User: I have a nanobody designed against a Cyanophyceae antibiotic biosynthesis monooxygenase.

Target: MTQLTVVAKIQAKSGSEAVLYQELLQLIQPTLLEEGCLNYDLHRSIEDKTLFLFYENWASRVFWEKQIVSEHIGVFQKNTEGLIENWELLLMKPEKSRS

Starting binder: EVQLVESGGGLVQPGGSLRLSCTASGMVSDNVIMGWYRQAPGNQRELAATIVNKLATLYADSVKGRFTISRDKNTVYLQMNSLKPEDTAVYYCHLIQLDRNGELVEYWGQGTQVTVSS

Predicted structure:
């Protein structure tokens, strides 16, 4: 299985960033407990208070797919309905597999 | 059981546009990954675009900026603009969800041909 890097760029609707931030924080512990999660790090843009980023690594794509269709992600989406302007994913591979 | 029905493929000139649609029926979960994969002759099937539930989107680098995926209920759309000959492929609708045992199951459509030729 090939390690998967996921970058999730999440843009809050203006005025919703404080509520969205709290909901994003609630994702961290359940996700870290998911099988195959190697890291799940939340970042906030220095220049744009509405912009958040998750930097994630998973042991394989299958583990990531199981997480994103999981019940706790479903709860998150329900709780953040109307708060998110845009959510973009990048799926990437580590480039250190050879020297 | 889930069934996927695609539509919208066809022949188009370079620079043209097509809109693919795919409707999922049956036991469709609220939490799904839906998307489009494509396969050109002699190549492996590759991702074109994915949408997670209704919000999070992912695009292959080769289509980013030209293709737009969207979802309305159990129908996923792929708007394909500025089409190029290298976009010629069979496009397959794809759906992933969890079954009752918490295991991933995936479903594929029959495929719809997109041909970009002058």
């Amino acid at each position: 299985m090939t390690q998967l890097t996921v970058v999730a760029k999440i843009q809050a609707k203006s005025g919703s960033e404080a509520v969205l931030y709290q909901e994003l924080l609630q994702l961290i512990q359940p996700t870290l407990l998911e099988e195959g999660c190697l890291n799940y790090d939340l970042h906030r843009s220095i220049e744009d208070k509405t912009l958040f980023l998750f930097y994630e690594n998973w042991a394989s794509r299958v583990f990531w797919e199981k997480q994103i269709v999981s019940e706790h992600i479903g709860v998150f989406q329900k709780n953040t309905e109307g708060l998110i302007e845009n959510w973009e994913l990048l799926l990437m591979k580590p480039e250190k597999s050879r020297s | 059981e889930v069934q996927l029905v695609e539509s919208g493929g066809g022949l188009v000139q370079p620079g043209g546009s097509l809109r693919l649609s795919c409707t999922a029926s049956g036991m469709v979960s609220d939490n799904v990954i839906m998307g489009w994969y494509r396969q050109a002759p002699g190549n492996q099937r590759e991702l074109a675009a994915t949408i997670v539930n209704k919000l999070a989107t992912l695009y292959a680098d080769s289509v980013k900026g030209r293709f737009t995926i969207s979802r309305d209920k159990n129908t996923v759309y792929l708007q394909m603009n500025s089409l190029k000959p290298e976009d010629t492929a069979v496009y397959y609708c794809h759906l992933i969800q969890l079954d009752r045992n918490g295991e991933l199951v995936e479903y594929w459509g029959q495929g719809t041909q997109v041909t970009v030729s002058s």

How does it sit, numbering each chain sequentially?

Advisor: The binder's CDR1 and CDR3 cover a helical patch around target E65, K66 and V69. CDR2 reaches target Q77 and pairs, backbone to backbone, with the strand carrying W87 and L89. All structures and binding effects here are computed, with no experimental test.

User: What does L58F in CDR2 do?

Advisor: It is predicted to be tolerated, without gain, so the starting design remains the current lead. Phenylalanine keeps leucine's contacts with target L89 and L91 but loses L90, while binder L55 picks up target Q77.

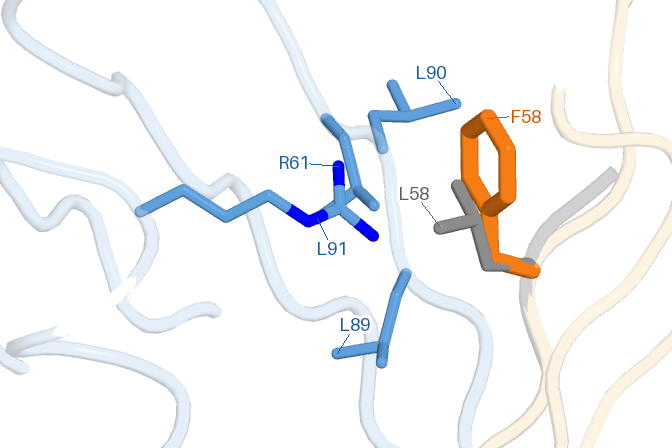
L58F beside target L89, L90 and L91, with the old side chain gray, the new one orange and target residues blue. Each close-up shows one of several predicted models, with close polar atoms joined by dashes; only those that persist from model to model count as bonds in the text.

User: And L98M in CDR3?

Advisor: Predicted affinity holds about level, and leucine stays. Flexible methionine touches target K66 as well as V69, with no evident benefit.

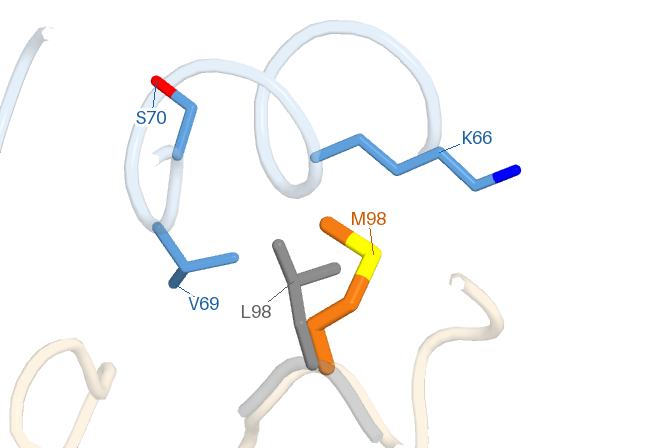
L98M with target K66, V69 and S70.

User: What about I33H in CDR1?

Advisor: Predicted affinity rises, making this variant the current lead. Histidine preserves isoleucine's packing against target E65, I68 and V69 and adds a hydrogen bond to the E65 backbone, which a hydrocarbon side chain cannot make. Binder N31 also bonds to target Q77, and binder V52 meets target W64 and L89. These gains apparently outweigh the loss of binder T57's strand pairing.

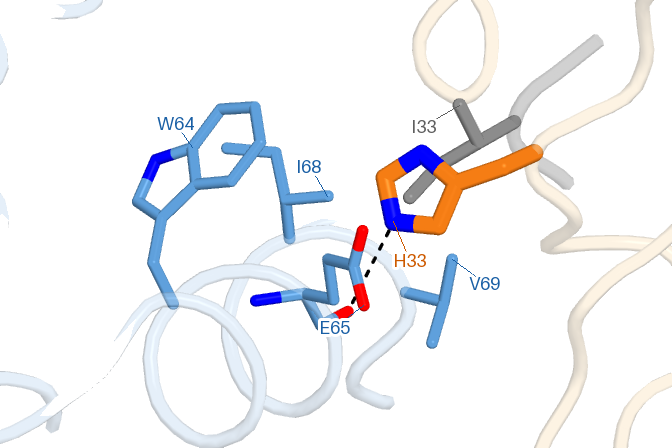
I33H among target W64, E65, I68 and V69.

User: How does L55S in CDR2 fare?

Advisor: It is expected to be a much weaker binder. Leucine rests against target I68, Q77 and W87, whereas the serine variant cannot be placed reliably. Lost nonpolar coverage may contribute.

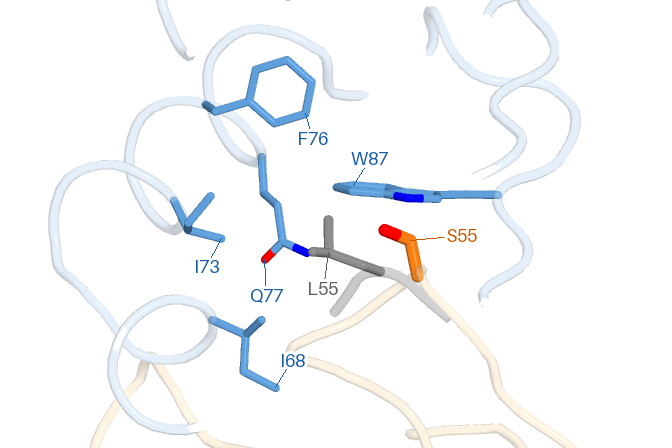
L55S near target I68, Q77 and W87.

User: And its neighbor, K54H?

Advisor: Predicted affinity falls sharply. Lysine lies against target Q77 and hydrogen-bonds to it through the binder backbone. Histidine only grazes Q77, and binder N31 and H33 lose their hydrogen bonds too.

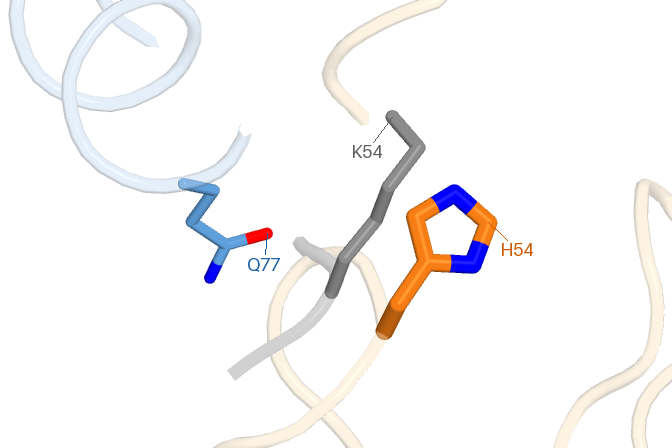
K54H beside target Q77.

User: What happens with I96V in CDR3?

Advisor: It is predicted to bind about as well, so the current lead stands. Isoleucine only brushes target E65 and V69, so the smaller valine, with no lasting contact, probably gives up little.

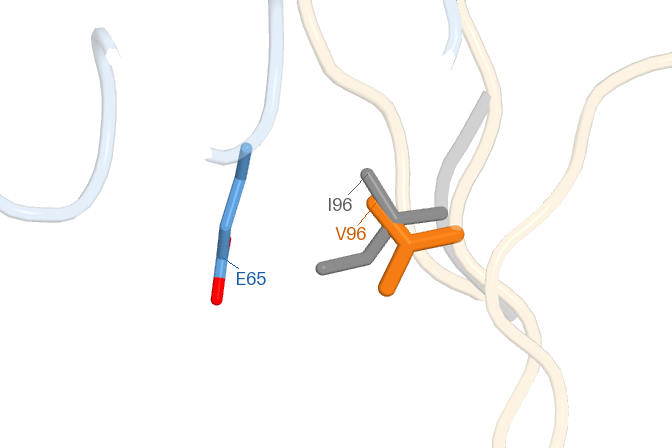
I96V near target E65.

User: What about K54T in CDR2?

Advisor: This edit is predicted to be very damaging. Like histidine, threonine loses the backbone bond to target Q77 and both CDR1 hydrogen bonds. Two unlike replacements sharing these losses suggests that lysine supports a loop shape on which CDR1's placement depends.

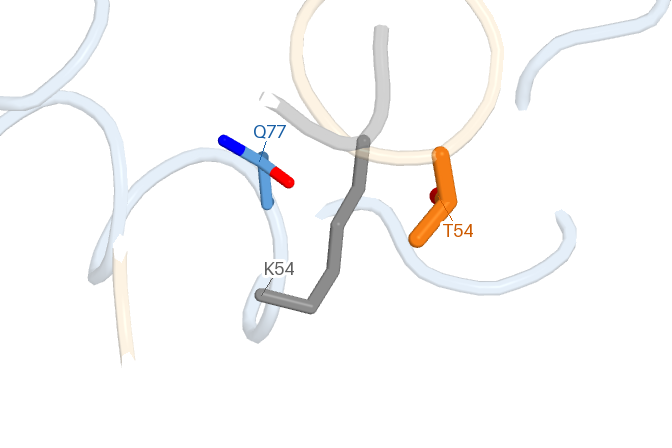
K54T beside target Q77.

User: And L98P in CDR3?

Advisor: The variant is predicted to bind far worse. Leucine spans target K66 and V69, but proline reaches only V69. Binder N31 also loses its bond to target Q77, and binder L58 leaves target L89. Proline's short, constrained ring may both shrink the contact and distort the loop.

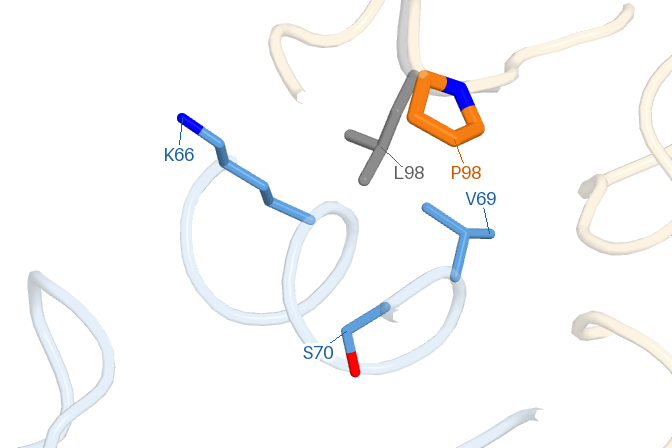
L98P with target K66, V69 and S70.

User: What does N31Y do in CDR1?

Advisor: Predicted affinity drops steeply. Asparagine touches target V69 and bonds to Q77, while tyrosine lies against target S70, E71 and G74 instead. Binder H33 loses target E65 and V69, suggesting that the bulky ring displaces the loop.

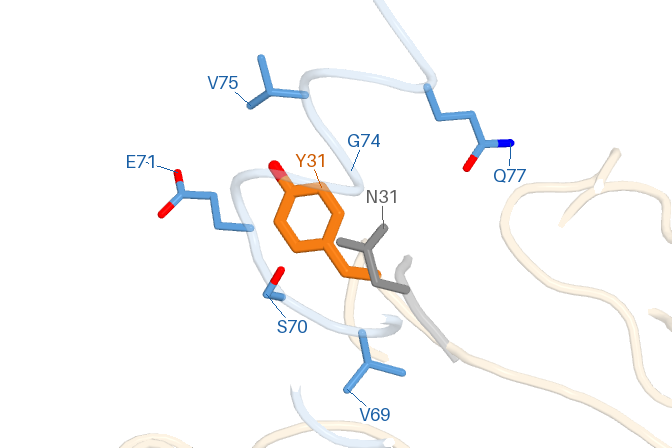
N31Y among target V69, S70, E71, G74 and Q77.

User: How about A56P in CDR2?

Advisor: It is predicted to be advantageous and joins I33H in the current lead. Alanine contacts target W87 and L89, while proline merely skims W87, so the benefit is probably indirect, perhaps through a stiffer loop. Binder T57 now meets target L89. Binder H33 trades its packing and backbone bond with target E65 for a bond to that side chain, and binder N31 loses its bond to target Q77.

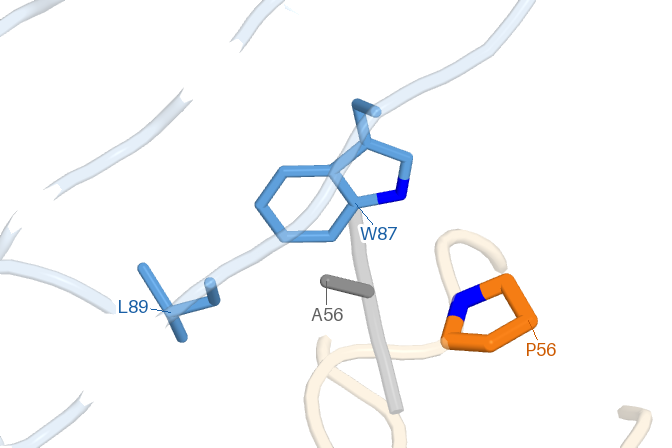
A56P beside target W87 and L89.

User: And L104I in CDR3?

Advisor: Predicted affinity hardly moves, and leucine is retained. Isoleucine keeps target E65 and K66 but misses V62, which suggests that this contact is dispensable.

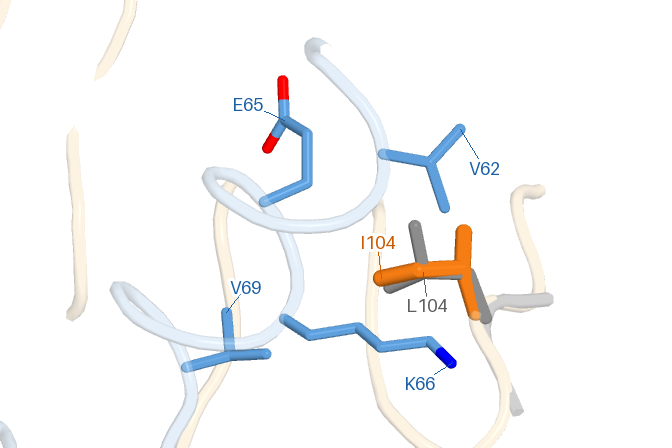
L104I with target V62, E65 and K66.

User: What about L55N in CDR2?

Advisor: It is predicted to be tolerated, leaving the current lead unchanged. Leucine's packing against target Q77 and W87 dwindles to a faint touch on Q77. The contacts don't explain why asparagine fares so differently from serine, though this variant also carries P56.

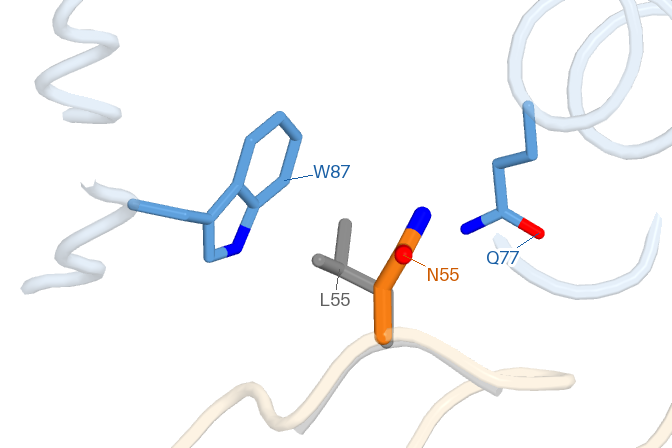
L55N near target Q77 and W87.

User: How does L58Y in the same loop fare?

Advisor: It is expected to be a stronger binder, and the current lead becomes I33H/A56P/L58Y. Leucine contacts target L89 and L91, whereas tyrosine scarcely reaches L89. However, binder T57 regains its backbone pairing with target L89, and binder V52 gains a backbone bond to target Q77 and packing against W87. Tyrosine may help seat the loop. The neutral L58F had a different background, so the hydroxyl alone cannot be credited.

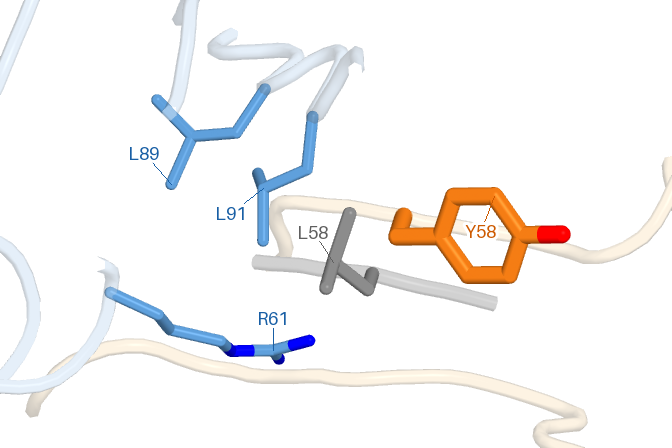
L58Y beside target R61, L89 and L91.

User: And L55R, also in CDR2?

Advisor: This variant is predicted to bind much worse. Leucine covers target Q77 and W87, but with arginine no dependable bound arrangement emerges. A long, charged side chain may be hard to accommodate here.

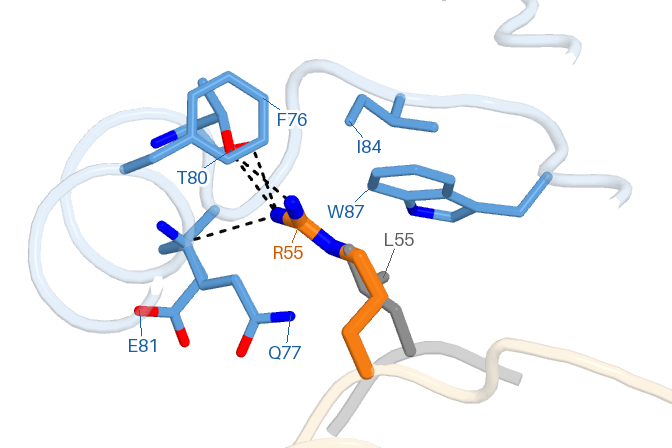
L55R among target Q77, E81, I84 and W87.

User: What does I96L do in CDR3?

Advisor: Predicted affinity falls a long way. Leucine settles against target E65, which isoleucine hardly reaches, but contacts with the target strand disappear: binder V52's with W87, binder T57's bond to L89, and binder framework K64's salt bridge to E88. Since valine was tolerated earlier, branching next to the backbone may matter.

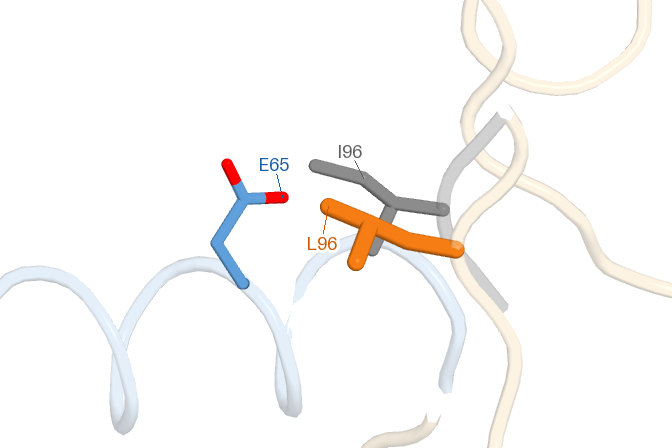
I96L near target E65.

User: What about L55Y in CDR2?

Advisor: It is expected to be a weaker binder. Tyrosine keeps target Q77 and W87 and adds I84, while binder N53 bonds to Q77. Yet binder V52 loses target Q77 and W87, and the framework salt bridge breaks, so the larger ring seems to fit at other residues' expense.

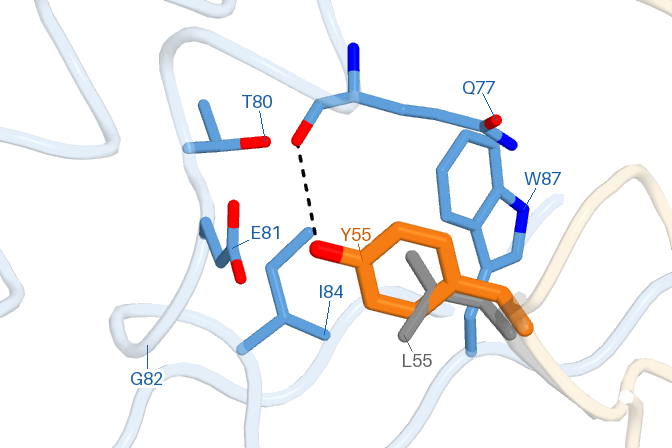
L55Y among target Q77, I84 and W87.

User: And L98G in CDR3?

Advisor: It is predicted to be severely damaging, with no trustworthy placement on the target. Glycine removes the side chain covering target K66 and V69 and may loosen the loop.

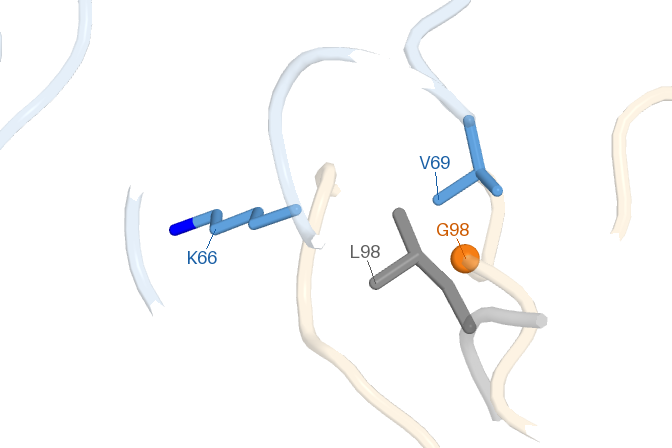
L98G with target K66 and V69.

User: Which design comes out best overall?

Advisor: I33H/A56P/L58Y, which is predicted to bind far better than the start and has a confidently modeled interface.

Its sequence: EVQLVESGGGLVQPGGSLRLSCTASGMVSDNVHMGWYRQAPGNQRELAATIVNKLPTYYADSVKGRFTISRDKNTVYLQMNSLKPEDTAVYYCHLIQLDRNGELVEYWGQGTQVTVSS

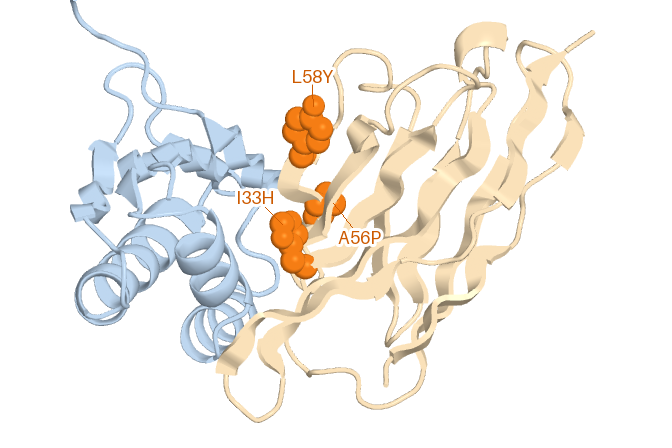
The final complex, with the target pale blue, the binder pale orange and the I33H/A56P/L58Y side chains as orange spheres.

User: What does this target want from a binder?

Advisor: At the helical patch, the predictions favor histidine at binder 33, hydrogen-bonding to target E65, and a sizable nonpolar side chain, leucine or methionine, at binder 98 over target K66 and V69. Binder E103 pairs with target K66, and binder 104 accepts leucine or isoleucine.

Along target Q77 and the strand, binder V52, L55, T57 and K64 supply packing, backbone bonds and a salt bridge. Binder P56 and Y58 are favored despite little direct contact, probably because they position CDR2.

The predictions also favor keeping binder N31, K54 and L55, with isoleucine or valine at 96. They argue against tyrosine at 31, histidine or threonine at 54, leucine at 96, proline or glycine at 98, and serine, arginine or tyrosine at 55, where asparagine is tolerated in one background.